Researcher: The target is a bacterial rubredoxin-like domain-containing protein: MWYCRVCGLEYDYSPWGGDERTPDHSICECCGIEFGYEDHTISSTRNYRQQWLSAGSKWFDPKRRPNNWDVSSQLGQVPISYR

The starting nanobody, numbered sequentially along its chain, is: QVQLQESGGGLVQAGGSLRLSCAASERLRDLRIMGWFRQGPGKEREFAAAIDLFLGTTYYADSVKGRFTISRDNDKNTVYLQMNSLKPDDTAVYYCAAGYSIHIERFKRPEYVAYWGQGTQVTVSS

Structure prediction before any mutation:
């Protein structure tokens, strides 16, 4: 399983490819990050996360939001190096 | 049919203020970013300001930071540029711009902008 560097949303494929260096430039359905740009470095990832949290941690695609979704639990899935 | 429509340009004395508006056609679905570029006499079109339509994050060129404020009307696909403390160097045609990607460093380059407005003239006299 793979996880969004910003919000920790679980994917059954890697948005950054098998080598973690080949982003697909799709948009995370939770935090709205476009994979490959602002989530490229640790500092830019943290900056986008802060912006997303300050805006209320809204889902980019609200229809995909699970029932009883908890942002704190999902953030626990963010890869340790991108926290 | 017009995709982005600007208004609010004009003549103003140095130190004055103007507010530009840009309305995006409702046919433009899923826009992610809107903003403003400007082109002064004999100059290249350059980035001035943008706003992320999902997060509300704002971006400014260094030359306008602190004097210009970009904002949006969530209900009307409309963005505004409040321009304060205007200088003669701010004289330019101001173009509304829109795109689908939040990659701000690409959006700052005119060739990556998806839609342009017609432009509105701002003239700042000394």
């Amino acid at each position: 399983m793979w996880y969004c560097r910003v919000c920790g949303l679980e994917y059954d494929y890697s948005p950054w490819g098998g080598d973690e260096r080949t982003p697909d430039h799709s948009i995370c359905e939770c935090c709205g990050i476009e994979f490959g740009y602002e989530d490229h470095t640790i500092s830019s990832t943290r900056n986008y996360r802060q912006q997303w949290l300050s805006a209320g941690s809204k889902w980019f695609d609200p229809k995909r939001r699970p029932n009883n979704w908890d942002v704190s639990s999902q953030l626990g899935q963010v890869p340790i190096s991108y926290r | 049919q017009v995709q982005l429509q600007e208004s609010g340009g004009g003549l103003v004395q140095a130190g004055g203020s103007l507010r530009l508006s840009c309305a995006a056609s409702e046919r433009l679905r899923d826009l992610r970013i809107m903003g403003w570029f400007r082109q002064g006499p004999g100059k290249e079109r350059e980035f001035a300001a943008a706003i992320d339509l999902f997060l509300g994050t704002t971006y400014y060129a260094d030359s306008v930071k602190g004097r210009f404020t970009i904002s949006r009307d969530n209900d009307k696909n409309t963005v505004y540029l409040q321009m304060n403390s205007l200088k003669p160097d701010d004289t330019a045609v101001y173009y509304c711009a829109a795109g689908y990607s939040i990659h701000i460093e690409r959006f700052k380059r005119p060739e990556y902008v998806a839609y342009w407005g017609q432009g509105t003239q701002v003239t700042v006299s000394s």

Modeller: All structures and changes in binding here are predictions, not measurements.

Researcher: What is your verdict on S101->R, I102->S and H103->A, in the binder's CDR3?

Modeller: Favourable: predicted binding goes up, and this becomes the running best. S101 hydrogen-bonded to target E34; the longer, positive arginine forms a salt bridge there and reaches the target's H25 backbone. S102 trades packing on target Y48 for a hydrogen bond to E38, and A103 touches both target Y37 and E38. Binder R106 also pairs with E34. Better matching of this acidic patch may explain the gain.

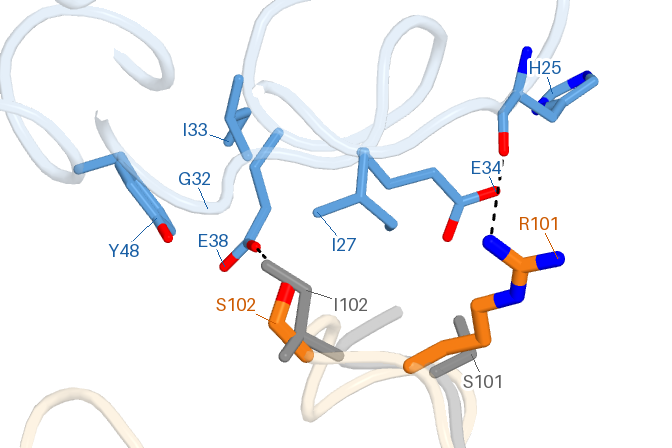
I102->S and S101->R near target H25, E34, E38 and Y48, with old side chains gray, new ones orange and target residues blue. Only one of the repeated predictions is pictured each time, with dashes for its possible hydrogen bonds; the text goes by what most predictions agree on, which may be fewer bonds.

Researcher: How do F54->W and T57->Y in CDR2, with S102->D, change binding?

Modeller: They severely erode predicted binding, leaving no reliable pose. F54 lay against target C31, K58, W59 and F60, where tryptophan may be too bulky. T57 hydrogen-bonded to target Q51, and aspartate at 102 could repel target E38.

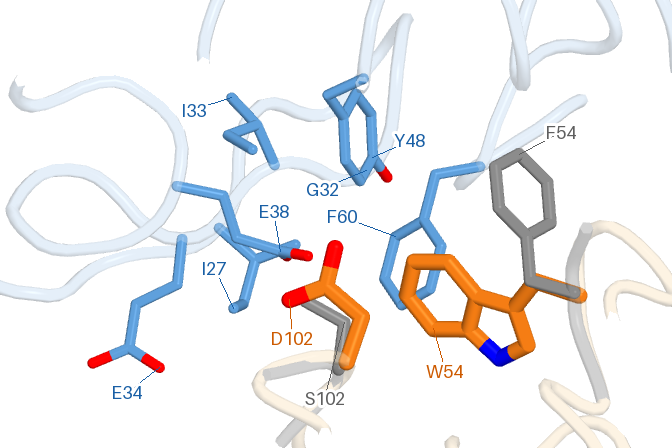
F54->W and S102->D, overlaid on the earlier pose, near target E34, E38 and F60.

Researcher: What should I expect from L55->I, T57->Y and S102->E?

Modeller: Expect much weaker binding, with no dependable placement. Binder L55 in CDR2 rested on target Y48 and W52, which a differently branched side chain may fit poorly. The large tyrosine and an acid near target E38 are also suspects.

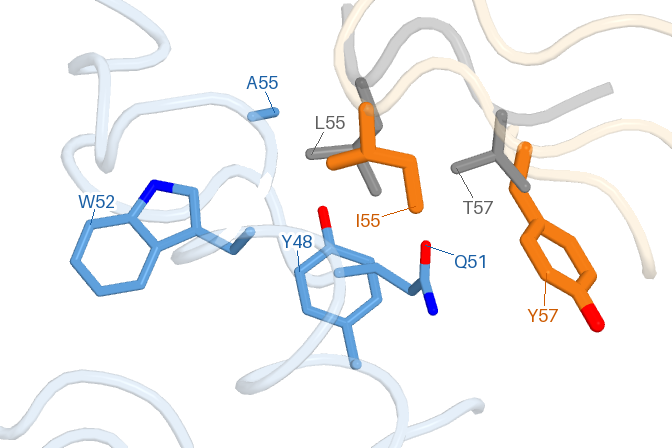
L55->I and T57->Y beside target Y48, Q51 and W52.

Researcher: With A103->I and E105->D in CDR3, is the binder better or worse than the running best?

Modeller: Worse, by prediction. I103 keeps target Y37 but loses E38, while D105 only grazes Y37. Binder R101 loses its bond to target H25, and R106 its salt bridge to E34, suggesting the loop shifts.

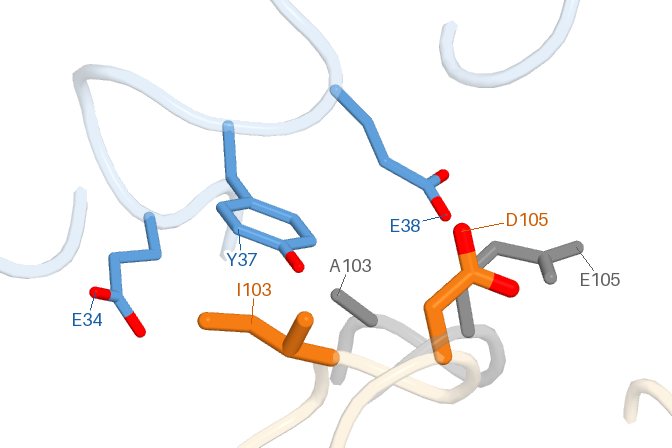
A103->I and E105->D near target E34, Y37 and E38.

Researcher: How do M34->V in CDR1 and E105->Q affect affinity?

Modeller: Predicted affinity is about unchanged, so neither is kept. Binder position 34 has no steady target contact either way. Unlike the glutamate, neutral Q105 settles against target Y37 and E38 and hydrogen-bonds to E38 through its backbone, yet the pair brings no clear benefit.

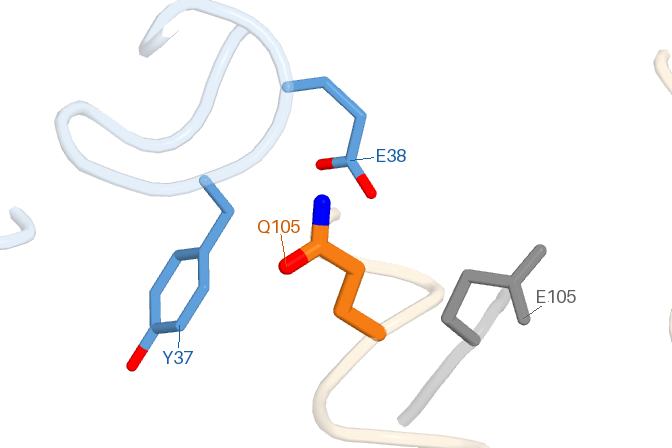
E105->Q beside target Y37 and E38.

Researcher: What is the net effect of F54->W, L55->I and Y59->L, all in CDR2?

Modeller: A large predicted loss, and the pose becomes uncertain. Binder Y59 only brushed target Q51, so I suspect the changes at 54 and 55, which alter both side chains covering the target's aromatic patch.

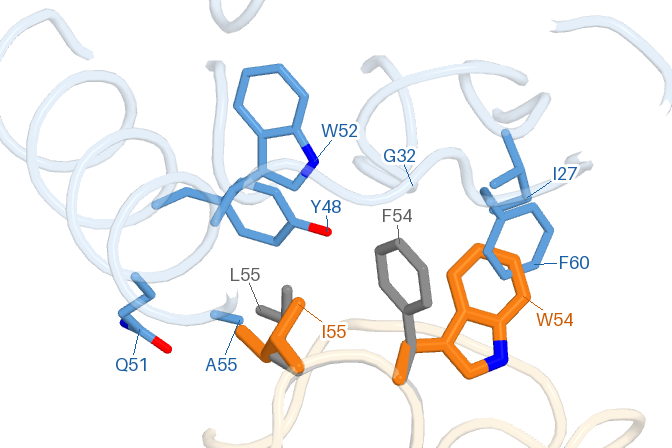
F54->W and L55->I, overlaid on the earlier pose, near target Y48, W52 and F60.

Researcher: How do you judge F54->I with R106->S?

Modeller: Very unfavourable: modelled binding falls and no convincing pose emerges. Isoleucine lacks the flat ring that lay against target W59 and F60. Serine has neither the charge to pair with target E34 nor arginine's length to lie along Y37.

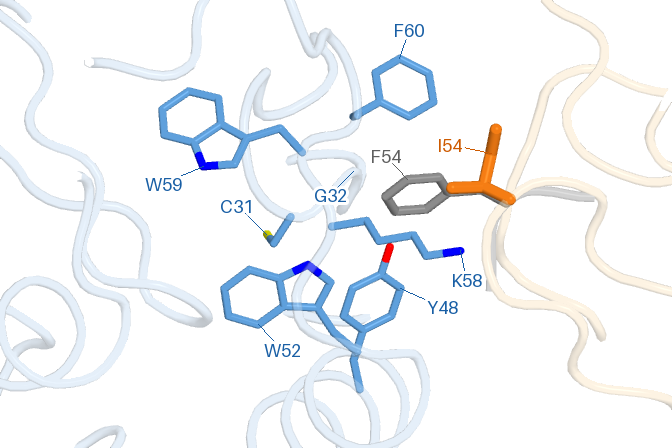
F54->I, overlaid on the earlier pose, near target C31, K58, W59 and F60.

Researcher: Briefly, what do F54->W, L55->I and R101->D do?

Modeller: They sharply weaken predicted binding, with no trustworthy pose. Besides repeating those CDR2 substitutions, this puts a negative charge where arginine paired with target E34, plausibly turning attraction into repulsion.

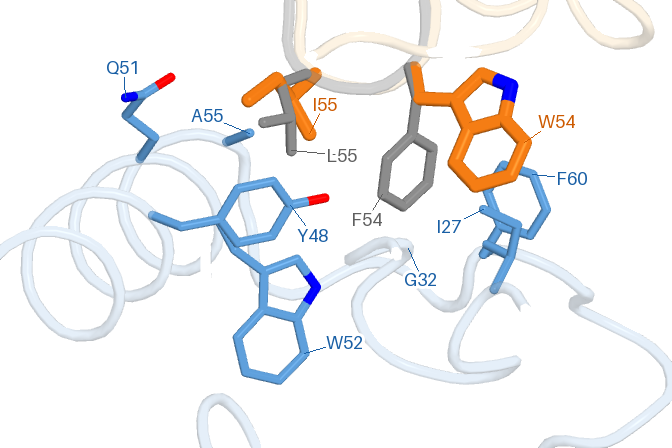
F54->W and L55->I, overlaid on the earlier pose, beside target Y48, W52 and F60.

Researcher: What is the expected effect of R32->T in CDR1 with S102->R?

Modeller: They are expected to diminish binding greatly. Binder R32 hydrogen-bonded to the target's G32 backbone and Y48; the short threonine makes neither bond and touches target F60 instead. R102 gives up serine's bond to target E38 and only skims E34 and E38, so positive charge alone seems insufficient.

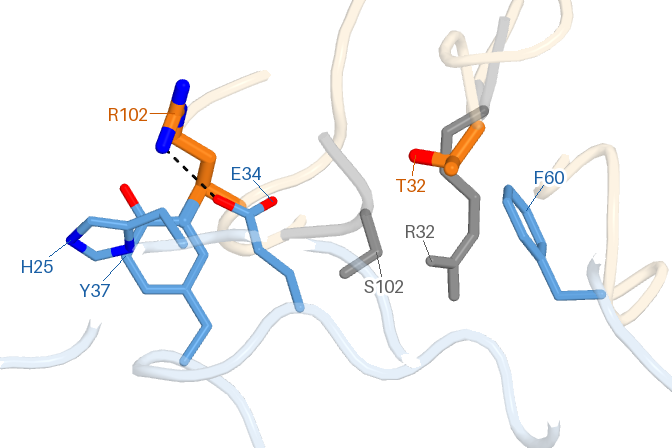
S102->R and R32->T, with the old binder laid onto the new pose, near target E34, Y37 and F60.

Researcher: How does a binder with F54->K, A103->E and R106->L compare with the running best?

Modeller: It is predicted to bind far worse, without a credible pose. Lysine replaces a hydrophobic ring with positive charge near target K58, glutamate brings negative charge near target E38, and leucine cannot form a salt bridge with E34. Any of these could be responsible.

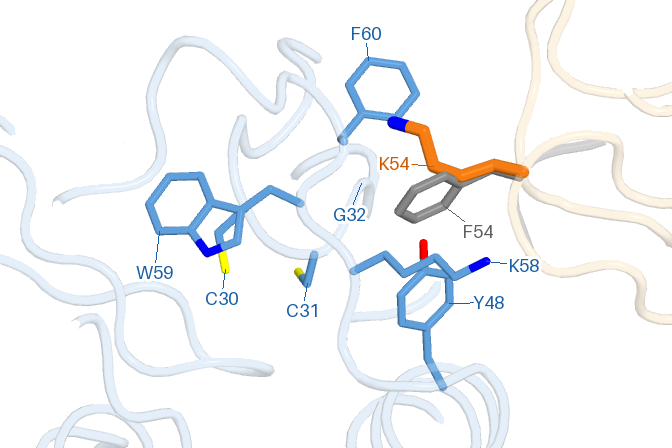
F54->K, overlaid on the earlier pose, near target C31, K58, W59 and F60.

Researcher: What happens to affinity with R101->S and E105->A?

Modeller: Predicted affinity drops. Serine still hydrogen-bonds to target E34, but the salt bridge and the reach to target H25 are gone. Binder position 105 has no steady contact before or after, so losing the arginine is the likelier cause.

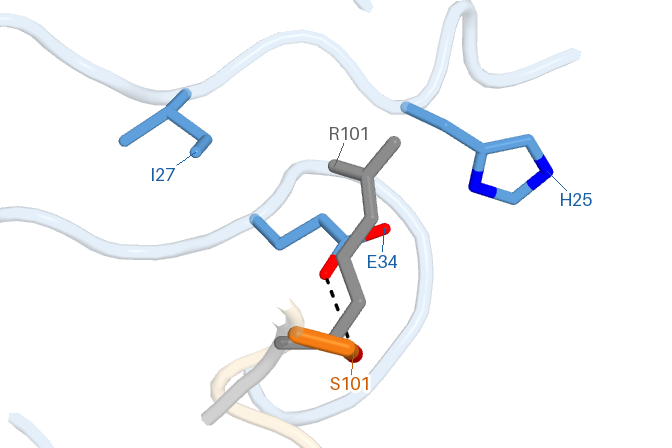
R101->S near target H25, I27 and E34.

Researcher: What is the net result of R32->K, L55->K and Y59->N?

Modeller: A heavy loss in computed binding, with no settled pose. Lysine keeps R32's charge but lacks the branched tip that bonded to target G32 and Y48. At 55 it puts charge against the target's aromatic rings, while N59 shortens a side chain that scarcely met target Q51.

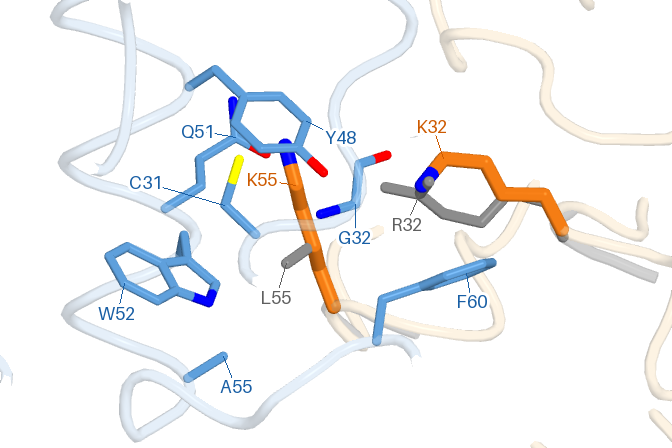
R32->K and L55->K, overlaid on the earlier pose, near target G32, Y48 and W52.

Researcher: Your verdict on L55->V, Y59->F and R106->Q?

Modeller: Strongly unfavourable in the prediction, which cannot place the binder reliably. Valine may be too short to cover target Y48 and W52, and glutamine removes a charge partner for target E34. F59 drops a hydroxyl at a marginal contact.

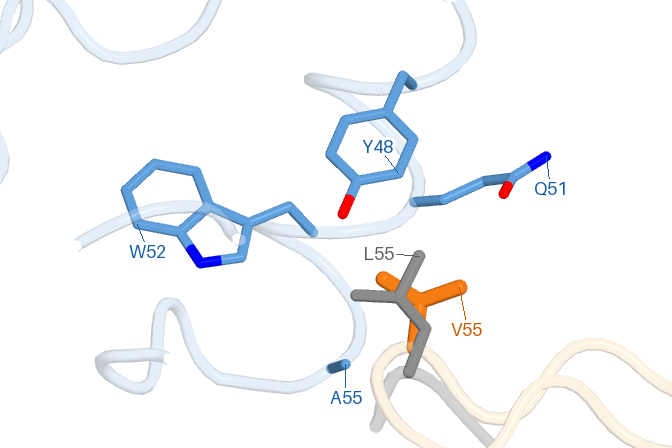
L55->V beside target Y48, Q51 and W52.

Researcher: How do L55->F and E105->D change binding?

Modeller: They leave predicted binding much as it is and are not carried forward. F55 keeps target Y48 and W52 and adds Q51, though binder T57 loses its hydrogen bond to Q51. D105 gains one to target Y37. Position 55 apparently has room for a larger hydrophobic side chain.

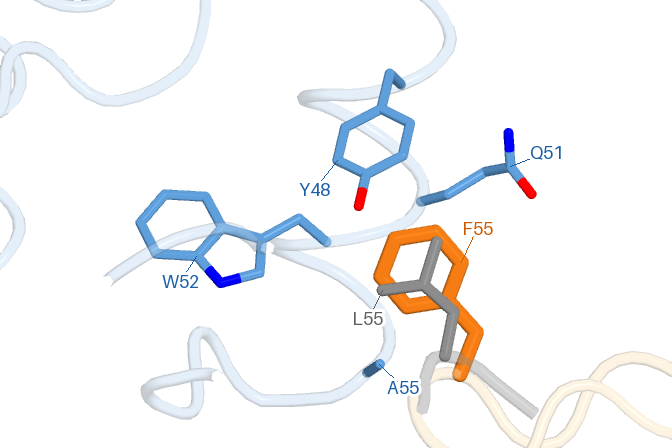
L55->F beside target Y48, Q51 and W52.

Researcher: What would you expect of R32->S with R101->T?

Modeller: A steep fall in expected binding, and no clear pose. Both are polar but short, probably unable to span the gaps the arginines crossed to the target's G32 and H25 backbones.

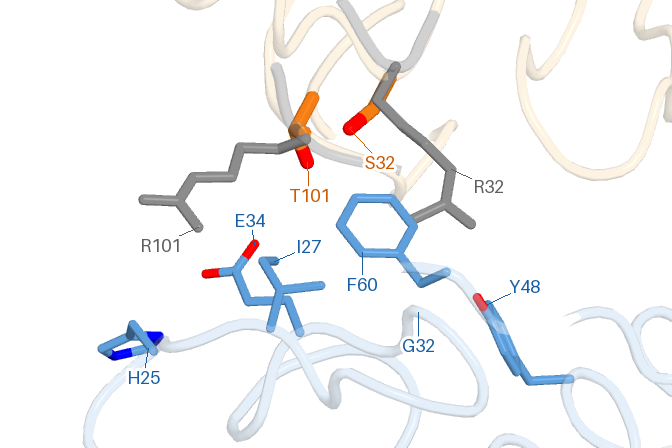
R101->T and R32->S, overlaid on the earlier pose, near target H25, G32, E34 and Y48.

Researcher: Does the binder fare better or worse with R32->H and R106->H?

Modeller: Much worse in the model, which finds no firm placement. Histidine is shorter than arginine and mostly uncharged at neutral pH, so it is probably a poor stand-in at target G32 and Y48, or beside E34.

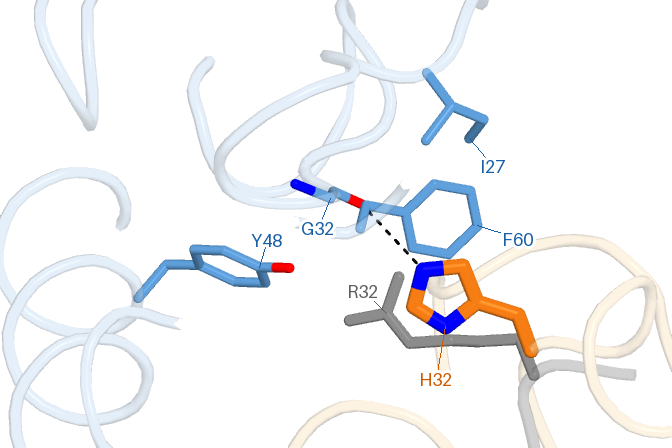
R32->H near target G32, Y48 and F60.

Researcher: How do R32->Y and A103->Y alter affinity?

Modeller: They lower predicted affinity substantially. Y32 finds no lasting contact, and Y103 keeps only target Y37. Binder L31 now meets target F60, while R101 abandons target H25 and E34 to take over R32's bonds to G32 and Y48. That suggests the site suits an arginine, but filling it this way costs other contacts.

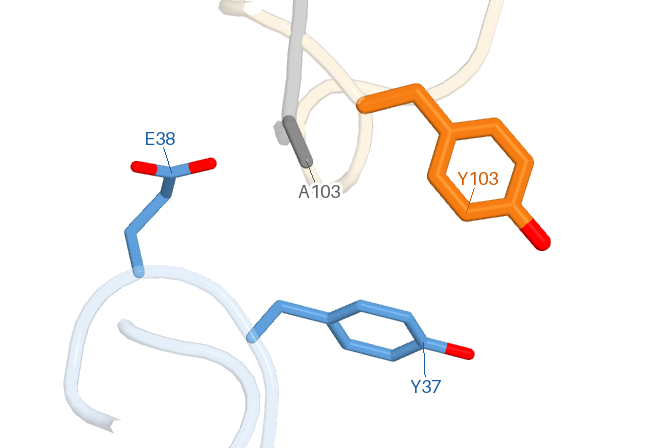
A103->Y beside target Y37 and E38.

Researcher: What is the net effect of R32->H, T57->N and R106->H?

Modeller: A large predicted loss, with the pose unresolved. Asparagine could in principle replace threonine's hydrogen bond to target Q51, but it does not rescue the histidine pair, so we learn little about binder position 57.

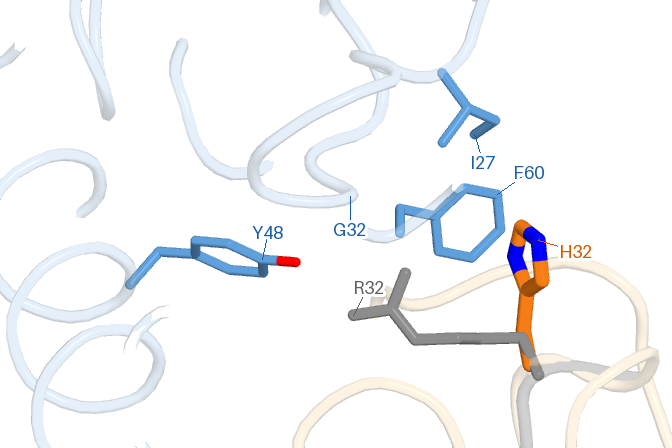
R32->H, overlaid on the earlier pose, beside target G32, Y48 and F60.

Researcher: What is your verdict on G99->D and E105->Q, in CDR3?

Modeller: Very favourable: predicted binding rises greatly, making this the running best. Q105 again rests on target Y37 and E38, with a backbone hydrogen bond to E38. Binder L55 and T57 now pack against target Q51, though T57's hydrogen bond goes, and R101 trades its E34 salt bridge for contact with target I27. Position 99 has no steady target contact before or after. Since Q105 brought no gain alongside M34->V, D99 may help by shaping the loop, but neither substitution appears alone and the contacts do not explain the size of the gain.

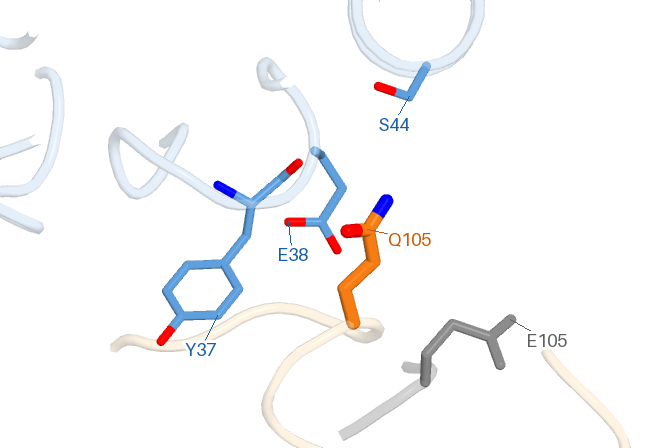
E105->Q near target Y37, E38 and S44.

Researcher: Which design is best overall?

Modeller: That one, carrying G99->D, S101->R, I102->S, H103->A and E105->Q. It is predicted to bind far better than the start, with a confidently modelled interface: QVQLQESGGGLVQAGGSLRLSCAASERLRDLRIMGWFRQGPGKEREFAAAIDLFLGTTYYADSVKGRFTISRDNDKNTVYLQMNSLKPDDTAVYYCAADYRSAIQRFKRPEYVAYWGQGTQVTVSS

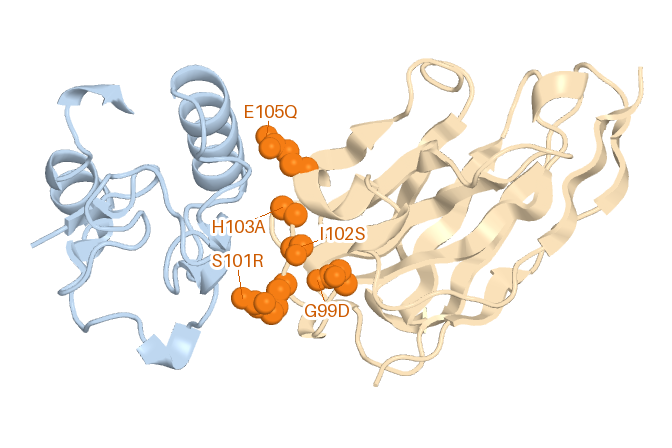
The final complex, with the target pale blue, the binder pale orange and side chains that differ from the start as orange spheres.

Researcher: What does this target want from a binder?

Modeller: The predictions favour hydrophobic CDR2 side chains on its aromatic patch: binder F54 against target C31, W52, K58, W59 and F60, and leucine or perhaps phenylalanine at 55 against Y48, Q51 and W52. Binder T57 and Y59 support these at Q51.

They also favour three binder arginines: R32 bonding to target G32 and Y48, R101 reaching H25 and I27, and R106 lying on Y37. Reach and hydrogen bonding may matter more than salt bridges, which the best design does without. Near target E34 and E38, they favour small residues at binder 102 and 103, and glutamine at 105 combined with aspartate at 99.

They argue against replacing those arginines or F54, against isoleucine, valine or lysine at 55, and against acids at 101 to 103 or bulk at 103. Substitutions always came in groups, so each individual preference is an inference.